# Fitting a minibinder to a molybdopterin oxidoreductase

A leucine on a strand sits at the heart of this site on a molybdopterin oxidoreductase, with two threonines just before it in the chain. A second leucine and several lysines lie nearby, so a binder meets greasy, polar and positively charged surface together.

Target sequence: MMKKEITCIICPNSCGIAIEMEGNEIKSIAGESCKKGLAYARQEIRDPRRTVTTLVKVKGGDLPLVSVRTTKPIPKDKIFTAMAEIKKMEIEAPVNINQVIIPNVANLDAKIIATKNVLKA

Starting minibinder: SLFELLKEEGEENGVELDVERDDDDKTLILRARNSKGEVKEERIPEEEVDKIIDFVNDLFPMIN

All structures here are computed, and the effect of each sequence change is judged from a model's rating of the interface rather than measured.

The binder presents two helices. On the first, Leu5 lies against target Leu55 and Leu65, Glu8 pairs with target Lys116, and Glu9, Glu12 and Asn13 meet target Thr53 and Thr54. The second runs from Val49, beside target Pro64, to Phe60, beside target Ile79 and Met83.

Every replacement is in the binder. Each mutant is compared with its parent, the best design so far, which stays in place until a mutant improves on it.

## What comes of Val49 to Tyr, Ile53 to Leu, Asn57 to Asp and Asn64 to Gln?

This mutant is predicted to bind worse. On the second helix, Tyr49 keeps only target Pro64 of valine's partners, while Leu53 trades target Lys87 for Leu55. Asp57 retains the hydrogen bond to target Thr54 and adds a salt bridge to Lys87, and Gln64 remains peripheral. Binder Ile52 also loses target Leu65, so looser packing may outweigh the new charge pair.

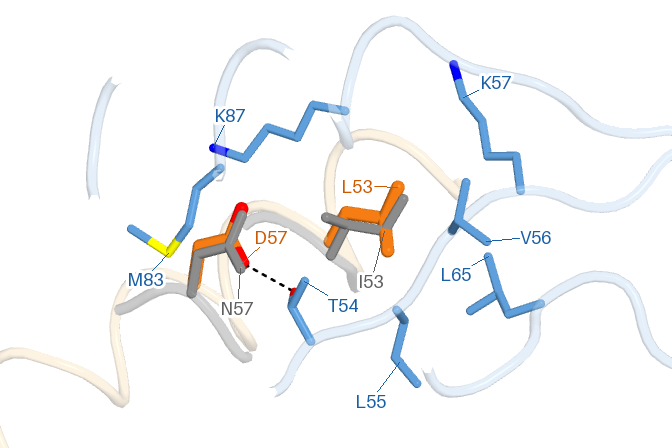
Ile53 to Leu and Asn57 to Asp near target Thr54, Leu55, Lys57, Leu65 and Lys87, with old side chains gray, new ones orange and target residues blue. In every panel, a dashed line is a polar contact in that particular model; the text follows the consensus of the predictions, so the two can differ.

## How does the binder fare with Glu8 to Asp, Glu9 to Ser, Glu12 to Asp and Ile53 to Asn?

It is expected to be a much weaker binder, and it docks differently. The three shortened side chains on the first helix make no lasting contact, giving up the salt bridge to target Lys116 and the hold on Thr53, Thr54 and Leu55. Polar Asn53 keeps target Lys57 but leaves Leu65 and Lys87. Lost reach and lost hydrophobic surface could both contribute.

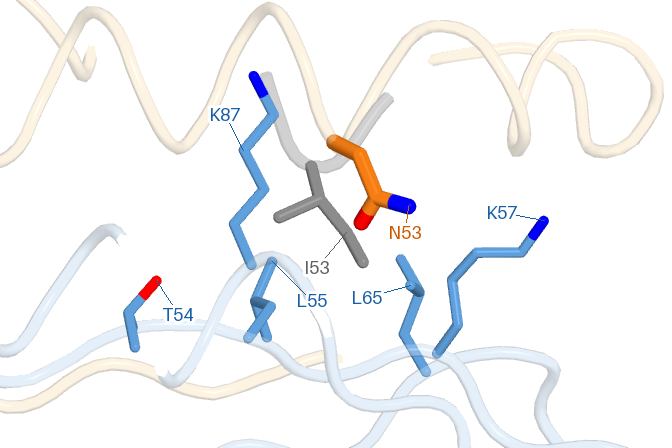
Ile53 to Asn, with target Thr54, Leu55, Lys57, Leu65 and Lys87.

## What do Asp50 to Asn and Asp54 to Glu do?

Predicted affinity is far lower. In the parent, these second-helix aspartates pair with target Lys57 and Lys87, respectively. Glu54 preserves its salt bridge, but uncharged Asn50 only grazes target Lys57, and binder Leu5 loses target Leu55. The missing charge is a plausible cause, although the longer glutamate may also disturb the fit.

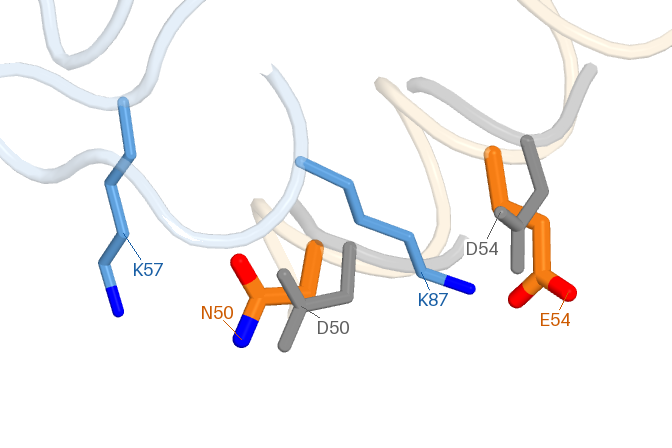
Asp50 to Asn and Asp54 to Glu, with target Lys57 and Lys87.

## What follows from Glu9 to Val, Ile52 to Leu, Asp54 to Ile and Phe60 to Glu?

The combination is predicted to be strongly deleterious. Val9 rests on target Thr53, Leu55 and Ser67 but lacks glutamate's hydrogen bond to the Thr54 backbone. Leu52 still meets target Leu65. Ile54 cannot form the salt bridge to target Lys87, and Glu60 keeps target Ile79 while losing Arg50 and Met83. Losses on both helices leave the cause open.

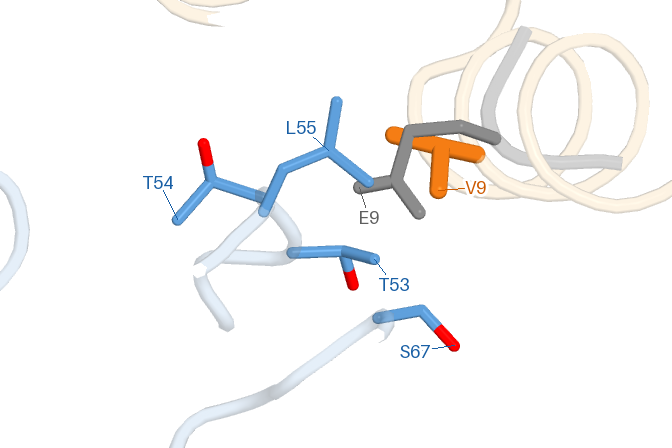
Glu9 to Val, with target Thr53, Thr54, Leu55 and Ser67.

## What is the effect of Leu5 to Ala, Glu9 to Ala, Asn57 to Glu and Phe60 to Arg?

The mutant is a far poorer predicted binder, with a shifted pose. Ala5 touches target Leu63 instead of Leu55 and Leu65, and Ala9 keeps only target Leu55. Glu57 preserves asparagine's contacts, while Arg60 leaves target Ile79 and Met83 to hydrogen-bond with the Thr53 backbone. Removing hydrophobic bulk from both helices may let the binder slide.

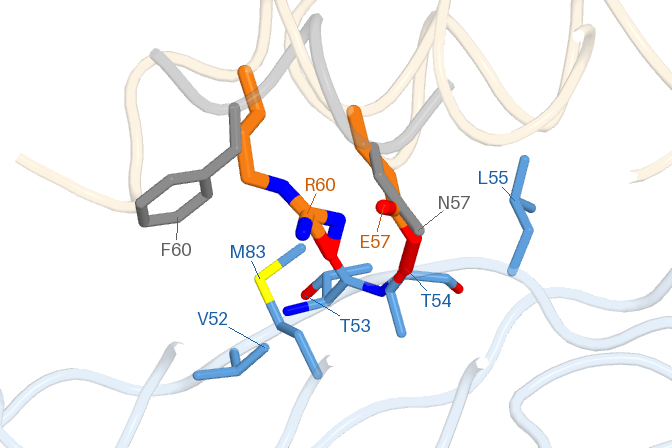
Phe60 to Arg and Asn57 to Glu near target Thr53, Thr54 and Met83, with the old binder overlaid on the new pose.

## Where do Glu9 to Ala, Val49 to Ile, Ile52 to Leu and Phe60 to Glu lead?

Together they are predicted to be neutral, and the parent stays. Ile49 and Leu52 preserve the packing around target Leu65. Ala9 only brushes the target, and Glu60 again keeps just target Ile79, so neither Glu9 nor Phe60 seems indispensable.

The earlier mutant with Leu52 and Glu60 also carried Val9 and Ile54, and lacked Ile49. Its large predicted loss therefore seems tied to those differences, perhaps the broken salt bridge to target Lys87.

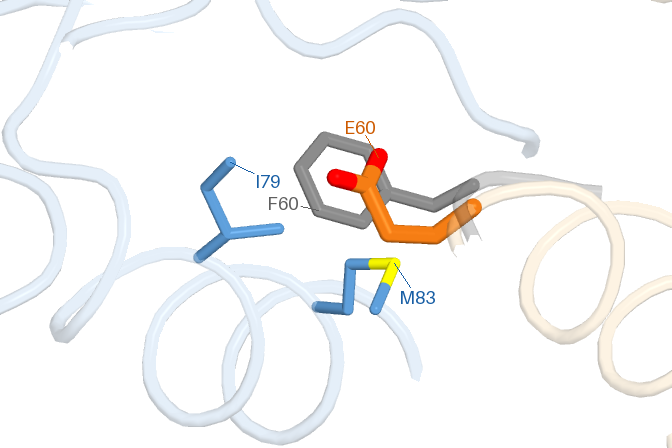
Phe60 to Glu beside target Ile79 and Met83, with the old binder overlaid on the new pose.

## What happens with Leu5 to Phe and Val56 to Ser?

This pair is predicted to bind much worse. Phe5 spreads over target Leu63, Leu65, Val66, Ser67 and Lys116 but leaves Leu55. Binder Glu9 also abandons target Thr54 and Leu55 for Ser67. Ser56 still touches target Leu55, though a small hydroxyl side chain is a poor partner for leucine. Poorer coverage of that residue may cost more than the ring gains.

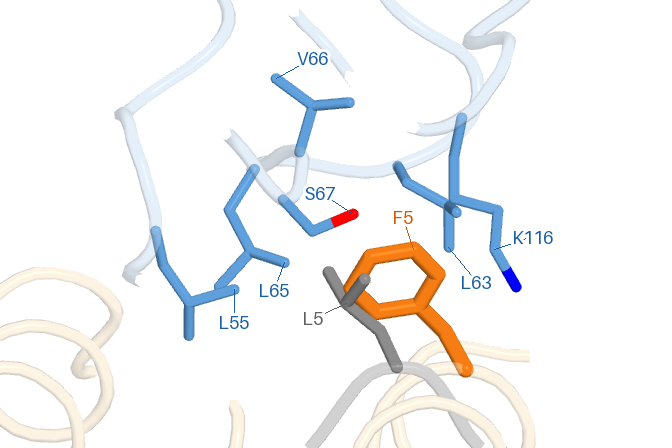
Leu5 to Phe, with target Leu55, Leu63, Leu65, Val66, Ser67 and Lys116.

## How do Glu9 to Asp and Asp50 to Leu play out?

Predicted affinity falls sharply, and the binder adopts another pose. Asp9 leaves target Thr54 and Leu55 to pair with Arg50. Binder Leu50 lies against target Lys57 but cannot complement its charge. As with asparagine at this position, losing the acid accompanies a large drop, suggesting that its salt bridge helps seat the second helix.

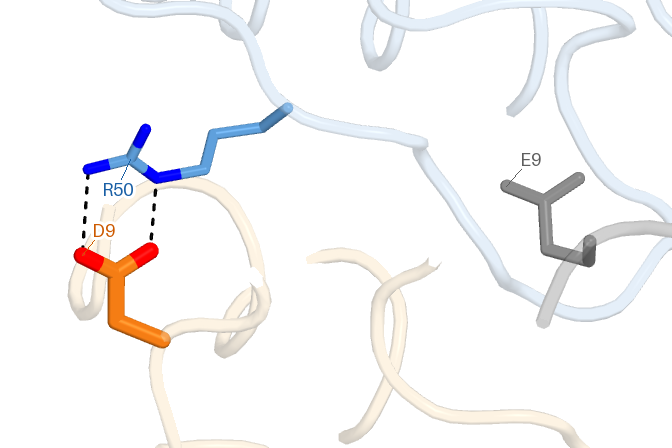
Glu9 to Asp beside target Arg50, with the old binder overlaid on the new pose.

## What comes of Asn13 to His and Val49 to Trp?

Predicted affinity is about the same, so neither is kept. His13 maintains the hydrogen bond to target Thr53 and also engages its backbone. Trp49 meets target Lys57, Pro64 and Leu65 as valine does. Binder position 49 apparently has room for a large ring, without an evident gain here.

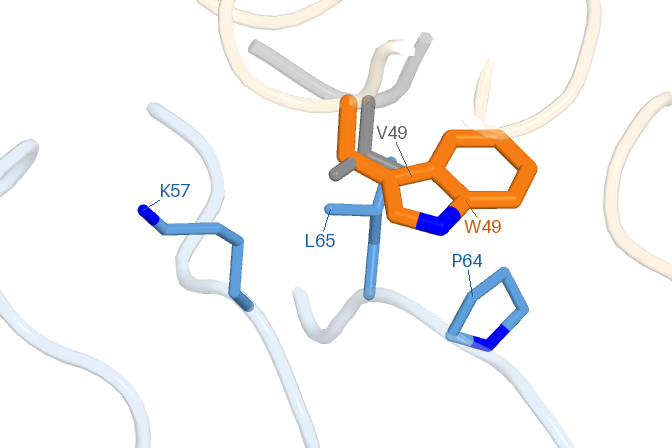
Val49 to Trp, with target Lys57, Pro64 and Leu65.

## What do Asn13 to Gln, Val49 to Gln, Asn57 to Leu and Asn64 to Ala do?

This is expected to be a far weaker binder. The model cannot place it reliably, so its contacts offer no explanation. Chemically, Leu57 cannot supply asparagine's side-chain hydrogen bond to target Thr54, and Gln49 brings a polar group toward target Pro64 and Leu65. Either might contribute.

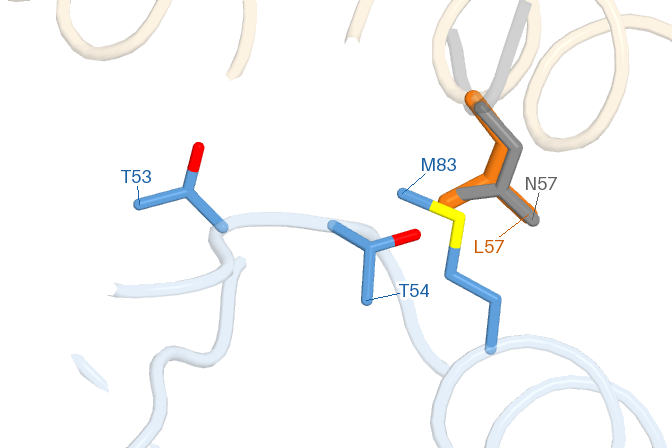
Asn57 to Leu near target Thr53, Thr54 and Met83, with the mutant overlaid on the parent's pose.

## How does the binder respond to Glu12 to Asp and Asn13 to Ser?

It is a poorer predicted binder. Both replacements shorten first-helix side chains facing target Thr53. Ser13 still makes a hydrogen bond there, but Asp12 hardly reaches the threonine on which glutamate rests. This part of the interface may need longer side chains.

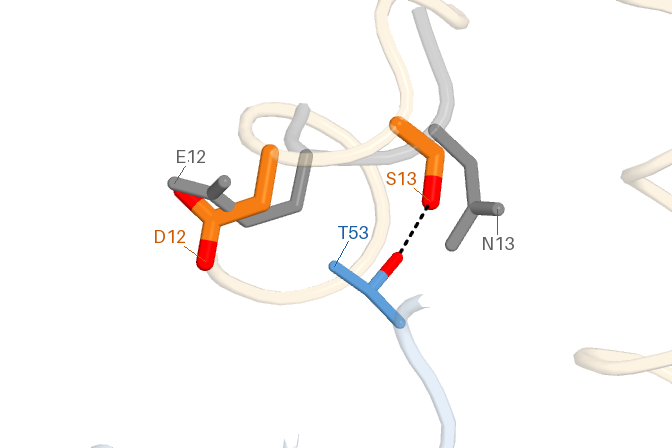
Asn13 to Ser and Glu12 to Asp, with target Thr53.

## What is the effect of Val56 to Phe and Asn64 to Gln?

The pair is predicted to be deleterious. Binder Phe56 sits on target Leu55 just as valine does, and Gln64, in the terminal loop, still only skims target Arg50 and Lys76. The contacts do not explain the decline, though the ring may be too bulky for this spot.

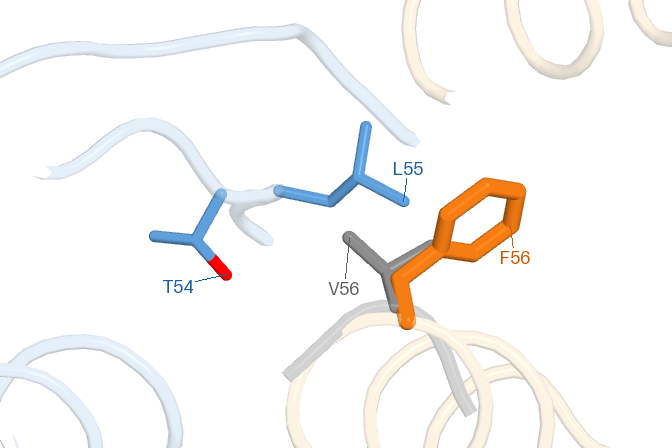
Val56 to Phe, with target Thr54 and Leu55.

## What follows from Leu6 to Phe and Ile53 to Leu?

The mutant is predicted to bind far worse. Leu6 on the first helix scarcely meets target Leu55, whereas Phe6 reaches Leu65. Leu53 again exchanges target Lys87 for Leu55. Along the second helix, Val49 loses target Pro64, Asp50 loses Lys87 and Ile52 loses Leu65. The latter two losses occur in both Leu53 mutants, suggesting that isoleucine's branching seats this helix better.

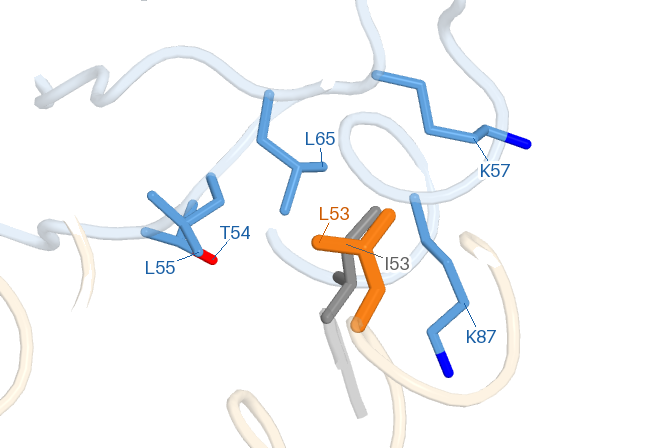
Ile53 to Leu, with target Thr54, Leu55, Lys57, Leu65 and Lys87.

## Where do Glu9 to Ile and Asp54 to Lys lead?

Predicted affinity is lower. Ile9 gives up glutamate's hydrogen bond but covers target Thr53, Thr54, Leu55 and Ser67. Lys54 puts a positive charge where aspartate pairs with target Lys87, and finds no stable partner. The lost attraction may outweigh the broader packing.

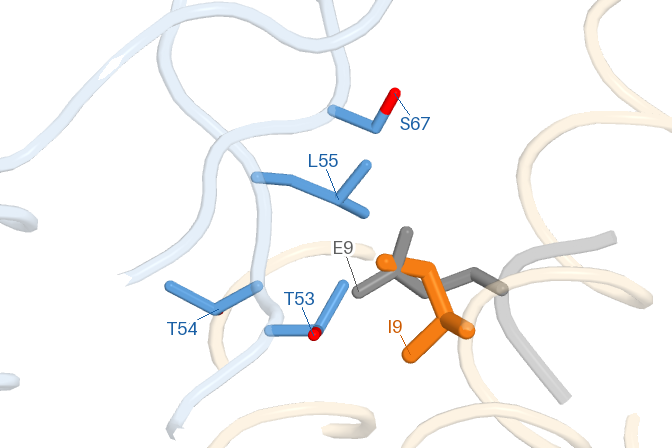
Glu9 to Ile, with target Thr53, Thr54, Leu55 and Ser67.

## What happens with Glu12 to Arg and Pro61 to Leu?

This mutant is predicted to bind better and becomes the parent. Arg12 stays against target Thr53, and its long side chain adds hydrogen bonds to Thr115 and the backbone of Val68. Pro61 has no lasting target contact, whereas Leu61 settles against target Phe80 and Met83. Leucine also suits a helix better than proline.

Nearby, binder Phe60 trades target Arg50 for Thr51 and Val52, and Asn64 engages target Arg50 and the Lys76 backbone. Binder Glu9 lets go of target Thr54. Both replacements extend the interface, so either or both could explain the predicted gain.

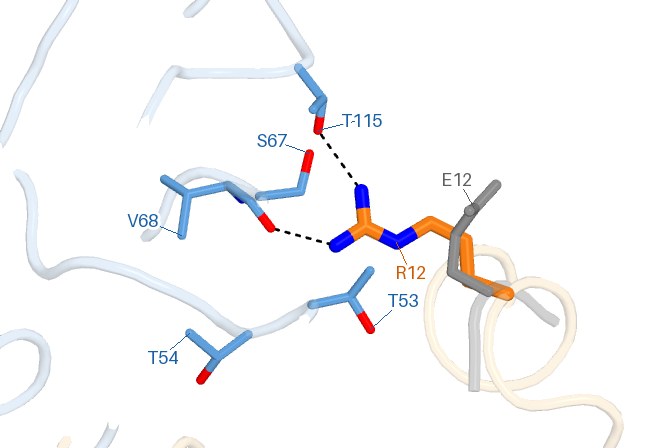
Glu12 to Arg, with target Thr53, Thr54, Ser67, Val68 and Thr115.

## How do Lys7 to Arg, Thr27 to Ser, Val49 to Tyr and Asn64 to Gln play out?

The set is predicted to be beneficial, and all four join Arg12 and Leu61 in the new parent. Binder positions 7, on the first helix, and 27, on a strand, make no persistent target contact before or after. Tyr49 keeps target Lys57 and Pro64 but leaves Leu65, Gln64 preserves asparagine's contacts, and binder Ile53 moves from target Lys87 to Leu55.

These modest changes do not clearly explain the gain. Tyr49 and Gln64 also appear in the first mutant, a poorer predicted binder, so their effect probably depends on the accompanying residues.

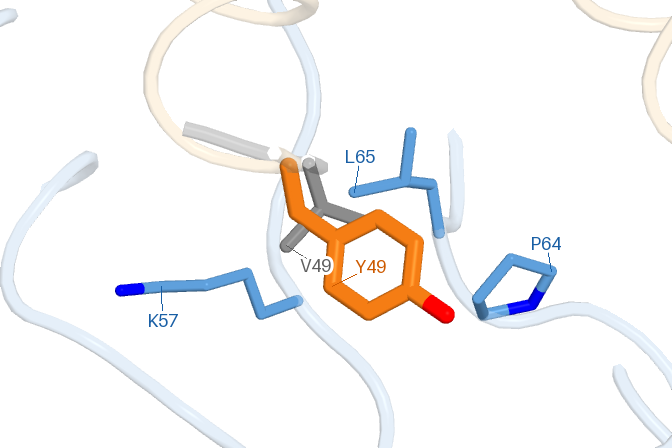
Val49 to Tyr, with target Lys57, Pro64 and Leu65.

## What comes of Leu5 to Ile, Glu9 to Tyr, Ile53 to Val and Gln64 to Tyr?

The mutant is expected to be a much weaker binder. Ile5 keeps target Lys116 but leaves Leu55 and Leu65 for Leu63. Tyr9 moves from target Leu55 to Thr53, and the smaller Val53 makes only glancing contact. Tyr64 preserves glutamine's contacts, while binder Leu61 loses target Phe80. Both helices retreat from the target's central leucines, a likely source of the loss.

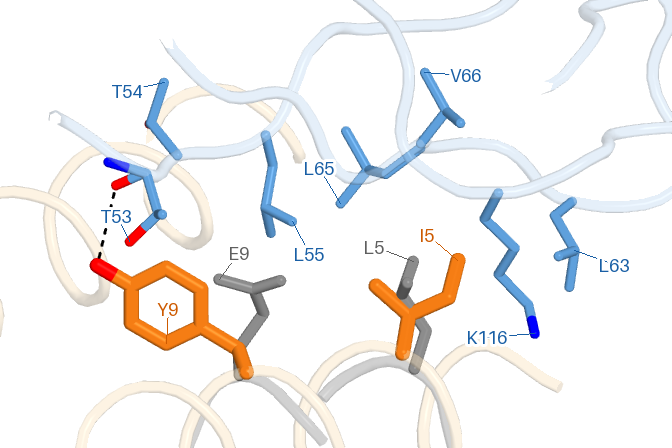
Leu5 to Ile and Glu9 to Tyr, with target Thr53, Thr54, Leu55, Leu65 and Lys116.

## What this target wants from a binder

The best design carries Arg7, Arg12, Ser27, Tyr49, Leu61 and Gln64. It is a better predicted binder than the start, with a confidently modelled interface.

Final sequence: SLFELLREEGERNGVELDVERDDDDKSLILRARNSKGEVKEERIPEEEYDKIIDFVNDLFLMIQ

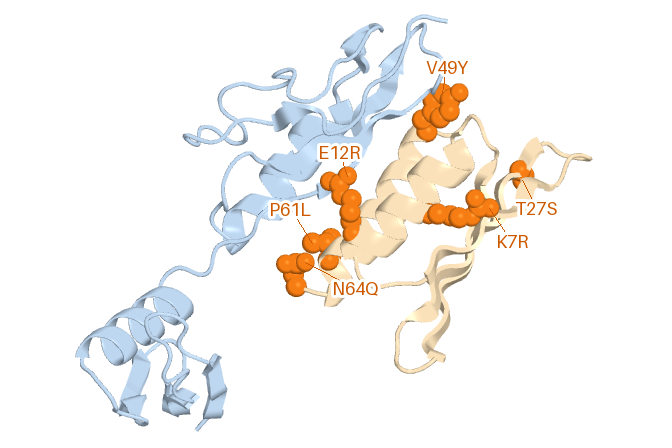
The final complex, with the target pale blue, the binder pale orange and side chains that differ from the start as orange spheres.

Because replacements come in groups, each position's preference is an inference. The predictions favor closely fitting aliphatic residues over target Leu55 and Leu65, namely binder Leu5, Ile53 and Val56. They also favor Asp50 and Asp54 opposite target Lys57 and Lys87, and Asn57 beside target Thr54. Glu8 supplies a further salt bridge, to target Lys116.

At the edges, they favor a long hydrogen-bond donor at binder position 12, reaching target Val68 and Thr115, together with a hydrophobic residue at 61 against target Phe80 and Met83. Binder position 49 accepts hydrophobic side chains of varied size, and positions 9 and 60 tolerate some change.

The predictions argue against resizing or rebranching the central aliphatic residues, removing the acids that face the lysines, or shortening binder positions 12 and 13 together. Added contacts appear most useful when the central packing and charge pairs remain in place.